# Reshaping a minibinder for a SPOR domain-containing protein

The target is a SPOR domain-containing protein from a Ktedonobacteraceae bacterium.

Target sequence: MKNTPEGRSHAKLPTIQQIRREHHLTSRVVAATANVEFRTEYLLEIGAFVDHADALKVLQALSTLTGEQYTLENVGGLCVATPNMKEEQHPRYS

Starting minibinder: PPPMTLEERAERVRQLIRRELPGAADVEVQILGGEVMVFLVMTDPEPHDVDSAEVFKEVIPLPDYPTEEAIAAELVRRLRAAVRRAAGQ

A model of the two together, with the target as the first chain:
């Protein structure tokens, strides 16, 4: 068990909902910015399955709107299946 | 005609559930990993924040239910029970 100050800060990842509320963003603004249907952003937030590409669009929109960098690795509560293919190893553009 | 895809089966189940639960604001059905998941939404999500939506989730194993009608019937039964519990009935 690690009890370092920095180690504890990563025990729980923020959810999209928490990020939105902290930055005063609505689900509608996030969906519009991501260029996805409101339903897609809505499903992602409630933990329903969403395609990998759409999840990335929403996370990019959150990053743009907040000035932070959010990824599949640092946002909690997501249900994102792999694209039913290999892992993505190529550079991502943002 | 060719066999239905999992997506087409999920859509058929969704339609059957919506027929049985006409008061729902939304029904989402997904078939993934050998399971069928349903999300029942009791408030209109379009004008509201996700936090304000009342959402009920149920999951059943796909192989146990041979038809979309059987899948929908079981999911409706579980959803009605969940809604009743939330309403204090």
């Amino acid at each position: 068990m690690k009890n370092t100050p920095e180690g504890r800060s990563h025990a729980k990842l923020p959810t999209i909902q928490q990020i939105r509320r902290e930055h005063h963003l609505t689900s509608r603004v996030v969906a519009a910015t991501a260029n996805v249907e409101f339903r897609t952003e809505y499903l992602l937030e409630i933990g329903a399955f969403v395609d990998h590409a759409d999840a990335l669009k929403v996370l990019q929109a959150l990053s743009t709107l907040t000035g932070e960098q959010y990824t599949l690795e640092n946002v909690g509560g997501l249900c994102v299946a792999t694209p039913n293919m290999k892992e993505e190893q190529h550079p991502r553009y943002s | 005609p060719p066999p239905m895809t999992l997506e087409e089966r999920a859509e058929r189940v969704r339609q059957l559930i919506r027929r049985e639960l006409p008061g729902a604001a939304d029904v989402e059905v997904q078939i993934l990993g050998g399971e069928v998941m349903v999300f029942l939404v009791m408030t209109d999500p379009e004008p509201h924040d996700v936090d304000s939506a009342e959402v009920f989730k149920e999951v059943i194993p796909l192989p146990d239910y041979p038809t979309e009608e059987a899948i929908a019937a079981e999911l409706v039964r579980r959803l009605r029970a969940a809604v009743r519990r939330a309403a204090g009935q």

Every structure and every change in binding described here is a computed prediction for that variant, not a measurement.

## The first strand and the loops

The first round tries G33P, in the loop after the binder's first strand, where the glycine has no consistent contact with the target. The replacement is favored by the calculation and becomes the incumbent, the design on which further replacements are made.

P33 rests against the target's H90, the binder shifts its position, and its V55 now meets the target's I46. Glycine is flexible and has no side chain to pack, so proline may help by adding surface and steadying the loop.

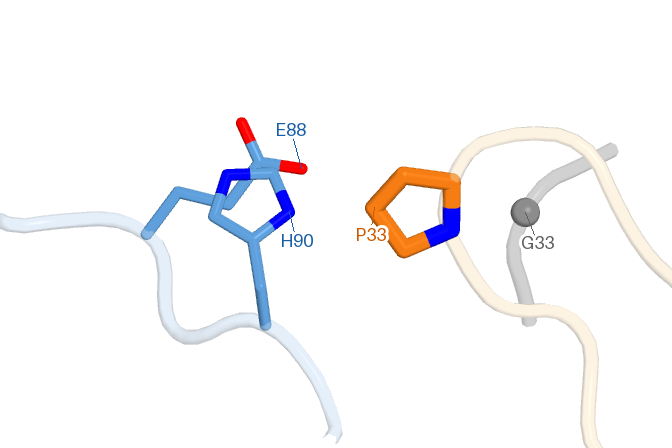
G33P near the target's E88 and H90, with the old residue in gray, the new one in orange and target residues in blue. Dashes in these pictures mark polar contacts in a single prediction; the discussion ignores those that don't recur across predictions.

Next comes E28D, on the first strand. The binder's E28 forms a salt bridge with the target's R39 and lies against its L43. The calculation strongly disfavors the change, and E28 stays.

The variant cannot be placed on the target with confidence, so there are no new contacts to inspect. Aspartate keeps the charge but is one carbon shorter, which may make both partners harder to engage comfortably.

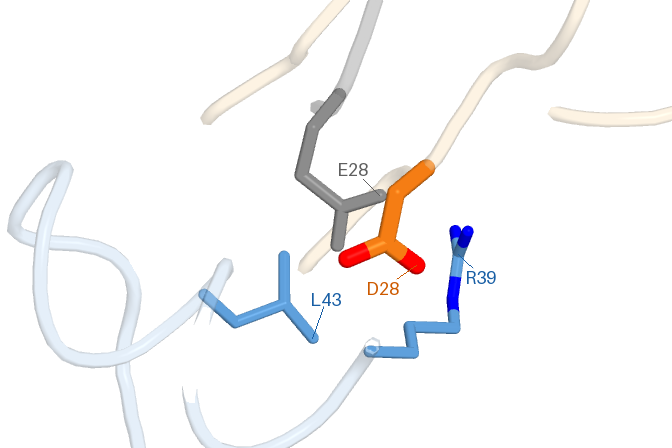
E28D with the target's R39 and L43.

P47E changes a binder loop residue that has no regular partner on the target. This one is favored, and it joins G33P in the incumbent.

The glutamate finds no regular partner either, so the contacts do not explain the gain. A freer backbone could play a part, as could extra negative charge on a loop that faces several target arginines.

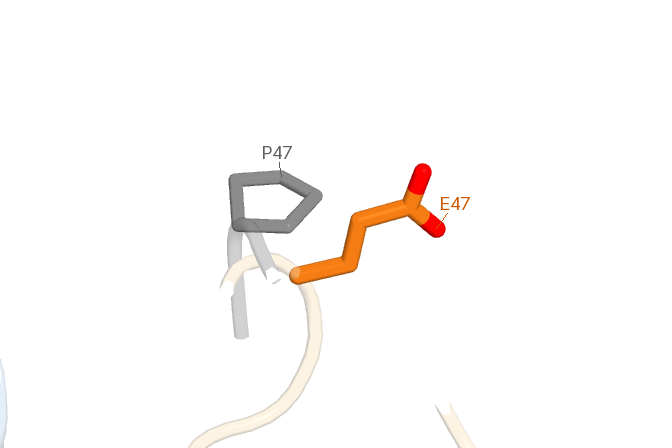
P47E, with no target residue near enough to be drawn.

## The face of the sheet

On the binder's second strand, F39 covers the target's I46, G47 and A48, and this round tries F39I. The replacement is disfavored by the calculation, leaving the incumbent as it is.

Isoleucine touches the same residues. Elsewhere, the binder's K57 gains a hydrogen bond to the backbone of target G47, while its D49 loses a salt bridge to target R20. A flat ring may cover this stretch better than a branched chain does, though the lost salt bridge could also matter.

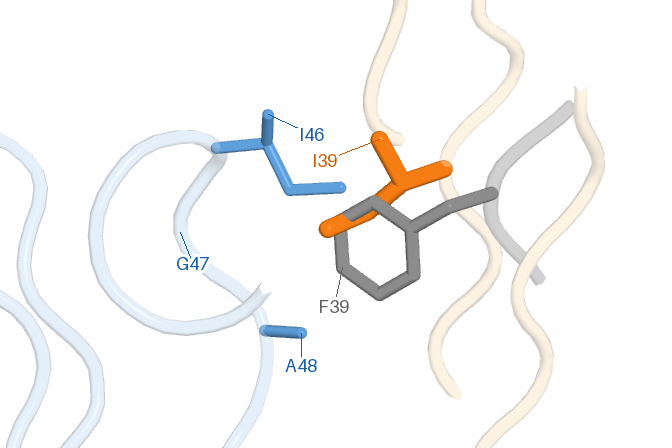
F39I against the target's I46, G47 and A48.

Back on the first strand, L32I alters a leucine that leans on the target's F49. The calculation disfavors it, and leucine is kept.

I32 makes no lasting contact, and packing is also lost between binder V41 and target Y42, and between binder D49 and target T26. Isoleucine has the same atoms as leucine but branches nearer the backbone, which probably puts its bulk out of reach of the target's ring.

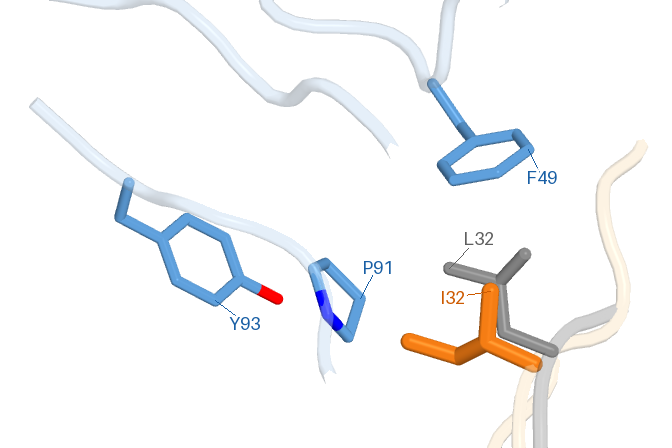
L32I with the target's F49, P91 and Y93.

L32M puts an unbranched side chain at the same spot, in place of the leucine touching target F49. It too is disfavored and is dropped.

Methionine does reach F49, so a missing contact is not the explanation. Its more flexible chain may cost more to hold still, or may fit the ring less snugly.

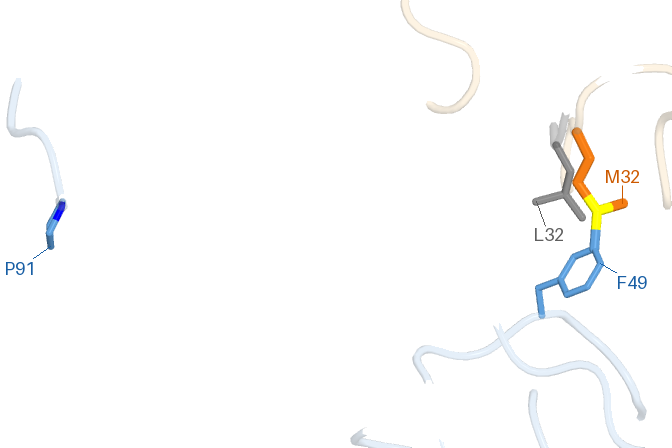
L32M beside the target's F49 and P91.

D26W+E28D changes two acids on the first strand. Both form salt bridges with the target's R39, while D26 also hydrogen-bonds to target Y42 and E28 touches target L43. The pair is disfavored by the calculation, and neither replacement is carried forward.

W26 spreads over the target's Y42, L43 and I46 but gives up the aspartate's polar contacts. D28 keeps both of the glutamate's partners, so the shorter acid can reach them in this setting. Farther away, the binder's D51 gains a hydrogen bond to target Q17, while its D49 lets go of target R20, T26 and S27. The setback is milder than with E28D alone, which suggests that the tryptophan's packing partly compensates.

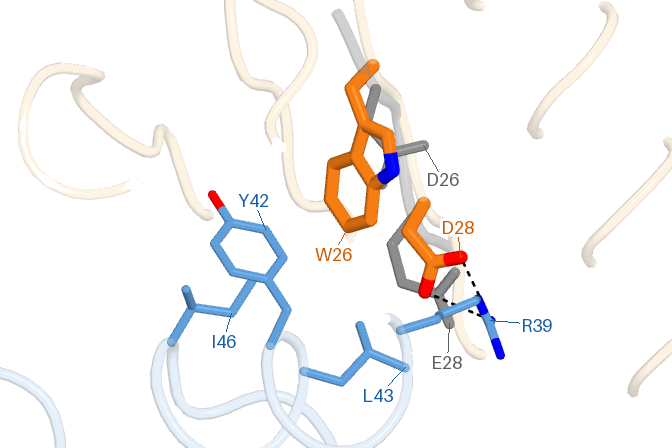
D26W+E28D among the target's R39, Y42, L43 and I46.

The next round pairs V41N+V59T. The binder's V41, on the second strand, sits against the target's Y42, while V59, on the third, has no stable contact with the target. The calculation strongly favors this variant, and both replacements enter the incumbent.

N41 hydrogen-bonds to target Y42, which loses its bond to binder D26, and T59 still has no partner. The binder's loop also engages further: D49 gains a salt bridge to target R21, and V50 gains a backbone hydrogen bond to that arginine and packing against target S27. A small amide is a natural partner for tyrosine, but the two replacements arrive together, so neither can take the credit alone.

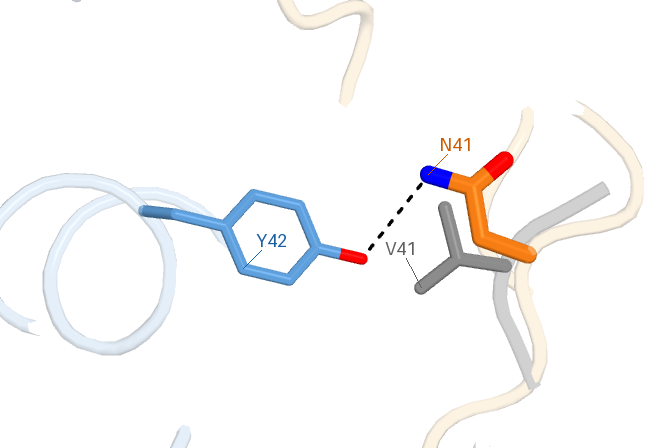
V41N next to the target's Y42.

## Around the target's tail, Y42 and R21

P33R+D51E alters two binder loops. In the incumbent, P33 lies against Q89 and H90 in the target's tail. D51 hydrogen-bonds to target Q17 and meets target R21 through both packing and a salt bridge. The combination is disfavored and set aside.

R33 only grazes the target's C79, and E51 keeps just the salt bridge. The backbone of binder V50 gains a hydrogen bond to target Q17, but the binder loses the E35 hydrogen bond to target Y93, the D49 salt bridge to target R21 and the V50 packing against target S27. Both sites seem to loosen, and either replacement could be responsible.

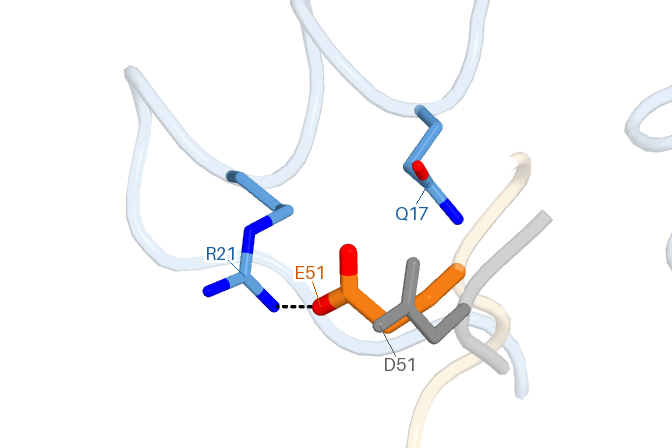
The D51E part of the pair, with the target's Q17 and R21.

L32Y brings an aromatic ring to the first strand, where the leucine now touches the target's P91 as well as F49. It is strongly disfavored by the calculation, and the incumbent stands.

No reliable arrangement of the complex emerges. Tyrosine may be too bulky for the space, and together with the isoleucine and methionine results, this points to a preference for leucine's particular shape.

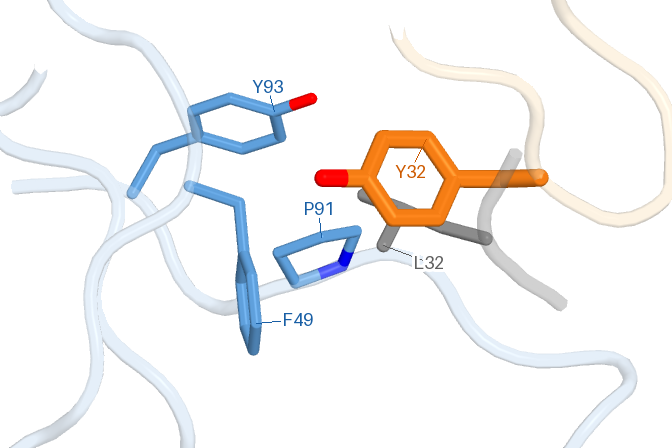
L32Y with the target's F49, P91 and Y93.

N41H exchanges the second-strand asparagine that hydrogen-bonds to the target's Y42. The calculation disfavors it by a wide margin, so N41 remains.

Histidine keeps the hydrogen bond and even adds packing against the tyrosine. However, the binder's D49 loses its salt bridges to target R20 and R21, and its P45 leaves target F38. Binder D51 gains a salt bridge to R20 but also sits near the like charge of target E45. The larger ring probably disturbs the neighboring loop, a reminder to look beyond the replaced residue.

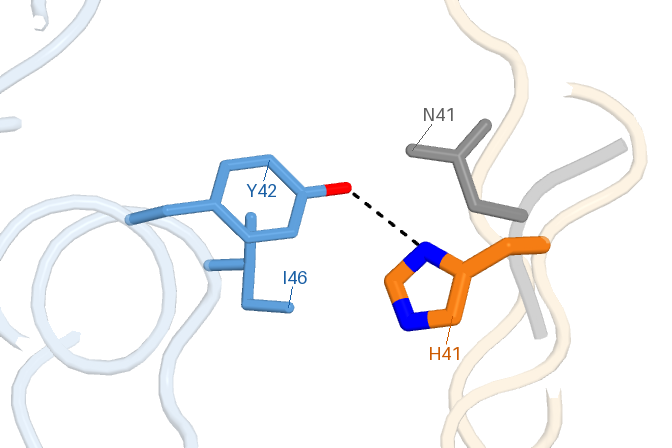
N41H with the target's Y42 and I46.

D51E now comes on its own, lengthening the loop aspartate that contacts the target's Q17 and R21. It is strongly disfavored, and the aspartate is retained.

The prediction settles on no dependable binding position. Since the charge is unchanged, side-chain length is the likely issue. The same replacement does less harm alongside P33R, for reasons the contacts do not reveal, so these effects cannot simply be added up.

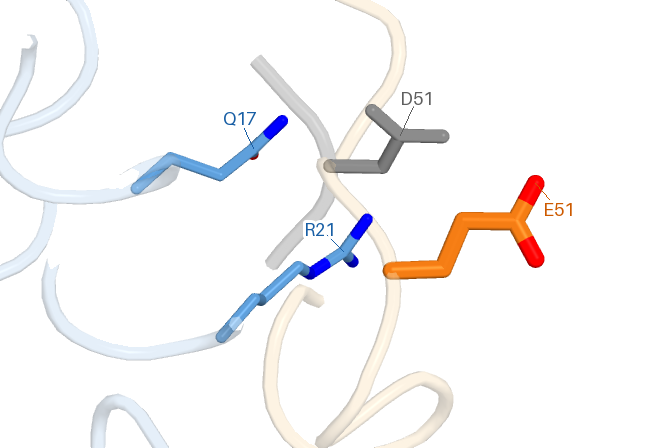
D51E overlaid on the incumbent's pose, with the target's Q17 and R21.

## Loop contacts on either side of the sheet

P45I+V50P moves a proline within the loop after the binder's second strand. P45 touches the target's F38 and Y42. V50 nestles among the target's S27, F38, Y42 and E45, and its backbone hydrogen-bonds to target R20 and R21. The calculation heavily disfavors the pair, and both are discarded.

I45 keeps the proline's partners, but P50 holds on to none of the valine's. The binder's E46 also loses its backbone bond to target R28, and its D49 loses both salt bridges. Proline's constrained backbone plausibly distorts the loop at position 50, although this round does not separate the two changes.

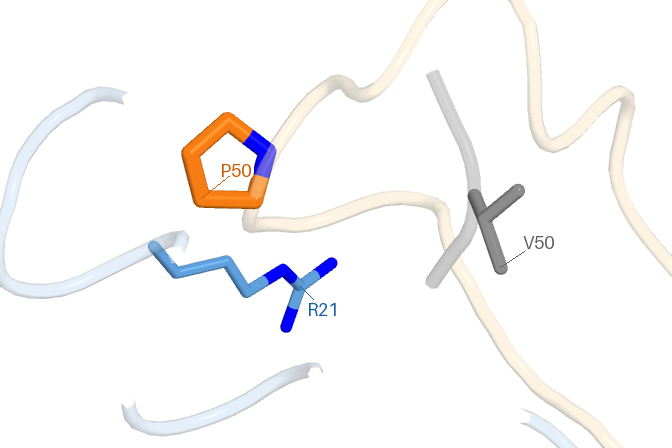
V50P near the target's R21, with the old binder overlaid on the new pose.

D49E lengthens the adjacent binder acid, which bridges to the target's R20 and R21 and hydrogen-bonds to the backbone of its S27. The calculation is essentially indifferent, and the incumbent keeps D49.

E49 retains only the salt bridge to R20, and binder V50 loses touch with target E45. The contacts do not show why these losses cost so little. Perhaps a negative charge near the arginines supplies most of what this position contributes.

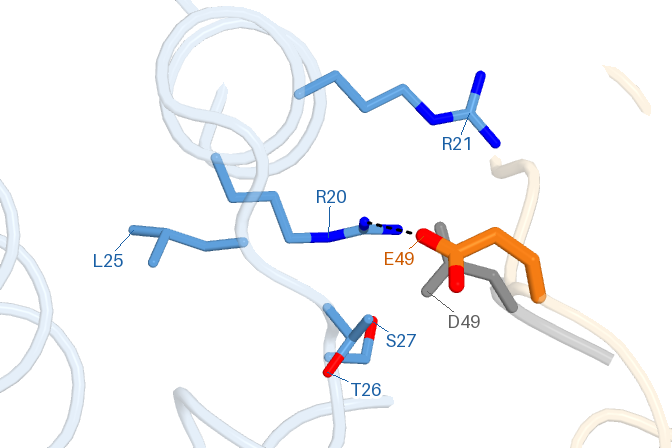
D49E with the target's R20, R21, L25, T26 and S27.

In the loop between the first two strands, P33T replaces the proline that rests on the target's Q89 and H90. The variant is neither favored nor disfavored, so proline stays.

Threonine lies against the same two residues. This suggests that a compact side chain able to meet the target's tail is enough, with no special need for proline's ring.

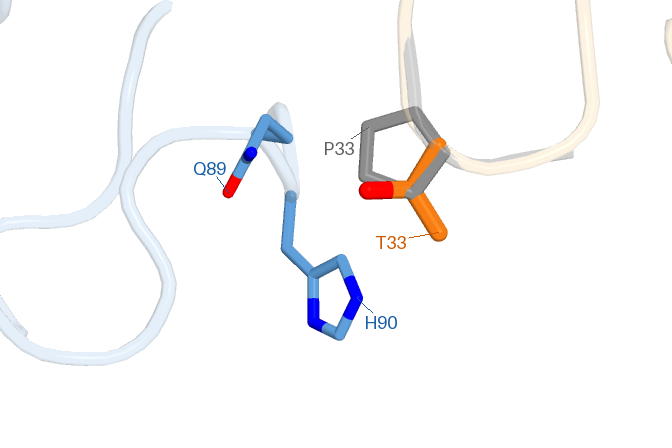
P33T beside the target's Q89 and H90.

A53K puts a lysine at a binder loop position where alanine just brushes the target's Q17. The replacement is strongly disfavored by the calculation and goes no further.

The modelled complex is too uncertain to yield contacts. A long side chain may not fit here, and a positive charge may sit poorly on a loop that engages target arginines. Light contact evidently does not make a position free to change.

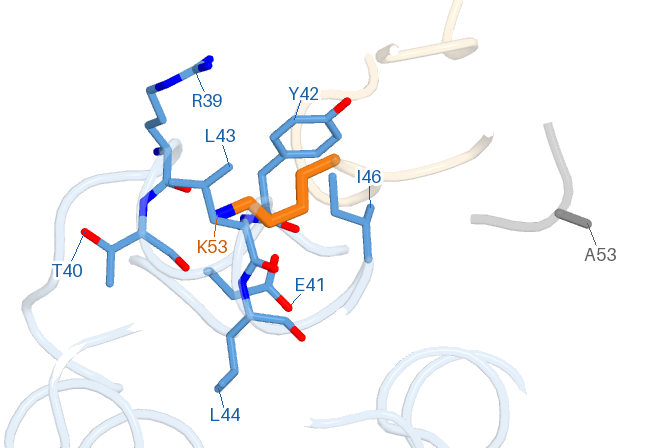
A53K overlaid on the incumbent's pose, with target residues including R39, Y42, L43 and I46.

E46M changes a binder loop residue that lies along the target's F38 and hydrogen-bonds through its backbone to target R28. The calculation rates it about level with the incumbent, which keeps E46.

Methionine preserves both contacts. Neither a backbone bond nor packing against a ring requires a carboxylate, which probably explains why the charge is dispensable.

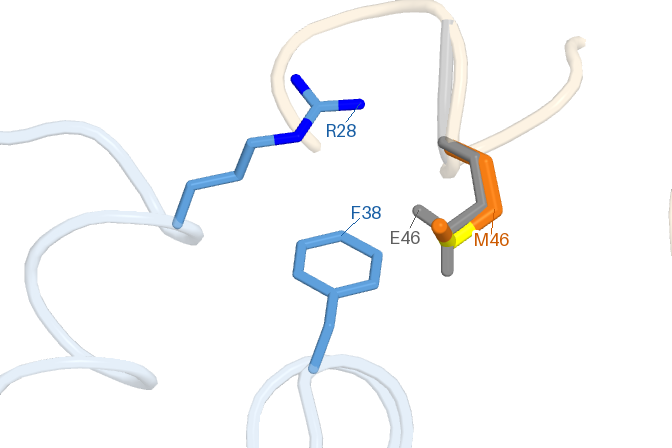
E46M with the target's R28 and F38.

## The patch around the target's I46

F39N places a small polar residue on the second strand, where the phenylalanine spans the target's I46, G47 and A48. The calculation strongly disfavors it, and F39 is kept.

The binder no longer has a trustworthy placement on the target. Asparagine probably leaves this nonpolar patch poorly covered. That fits the order seen at this position: the aromatic ring first, the smaller hydrophobic isoleucine behind it, and the amide well behind.

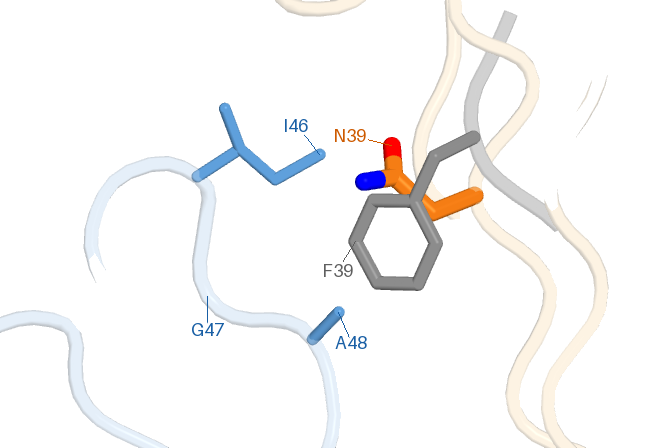
F39N overlaid on the incumbent's pose, with the target's I46, G47 and A48.

V55R replaces a binder loop valine that also presses against the target's I46. It is disfavored by a large margin, and the incumbent is unchanged.

Again the prediction offers no convincing complex. A long, charged arginine is likely to be hard to accommodate where a short hydrophobic side chain meets an isoleucine.

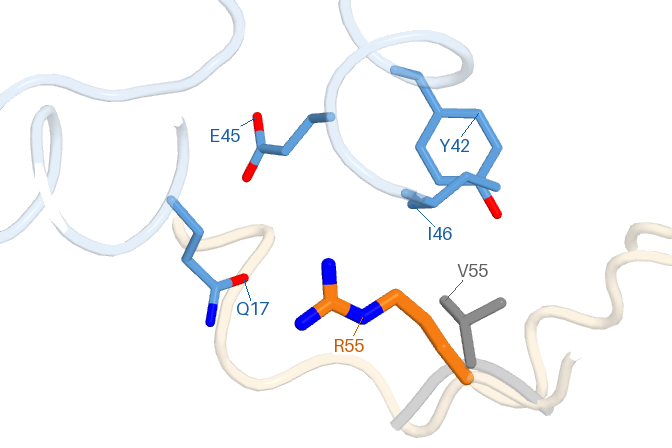
V55R overlaid on the incumbent's pose, with the target's Q17, Y42, E45 and I46.

## The whole interface

The best design overall carries G33P+V41N+P47E+V59T. It is strongly favored by the calculation over the starting minibinder, and its interface is predicted with confidence.

Final sequence: PPPMTLEERAERVRQLIRRELPGAADVEVQILPGEVMVFLNMTDPEEHDVDSAEVFKETIPLPDYPTEEAIAAELVRRLRAAVRRAAGQ

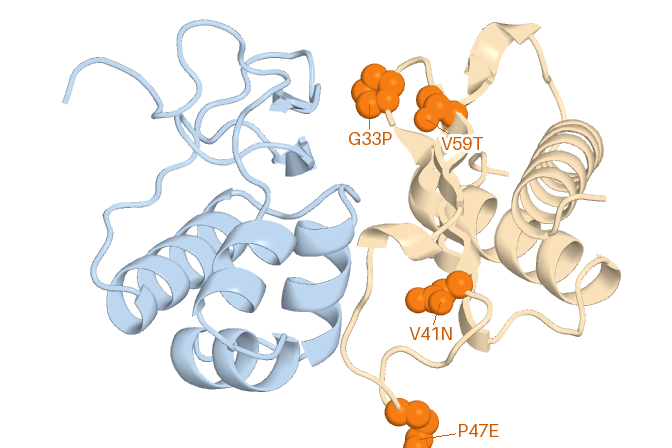
The final complex, with the target in pale blue, the binder in pale orange and the side chains that differ from the start as orange spheres.

The predictions favor a binder with closely fitted nonpolar side chains along the target's I46 to F49 stretch. That means an aromatic F39, a compact hydrophobic V55, and leucine in particular at position 32. Beside them, the binder's Q30 hydrogen-bonds to the backbone of target F49, though no round tests it.

Around that patch, the favored designs meet the target's arginines with acids: binder D26 and E28 at target R39, and binder D49 and D51 at target R20 and R21. Length matters at binder position 28, which prefers glutamate, and at 51, which prefers aspartate, while 49 accepts either. The binder's V50 appears to anchor its loop through both backbone and side chain. At binder position 41, asparagine, which arrives together with T59, is a much better predicted partner for target Y42 than histidine.

There is more freedom at binder position 33, where proline or threonine can meet the target's tail, and at 46, where glutamate and methionine fare alike. Glutamate is preferred to proline at 47 even without a direct contact. The predictions argue against a bulky ring at 32, a small polar residue at 39, long positive side chains at 53 or 55, and probably proline at 50. Several disfavored variants also lose salt bridges at binder D49, so any replacement is worth checking for its effect on the loop that faces the target's R20 and R21.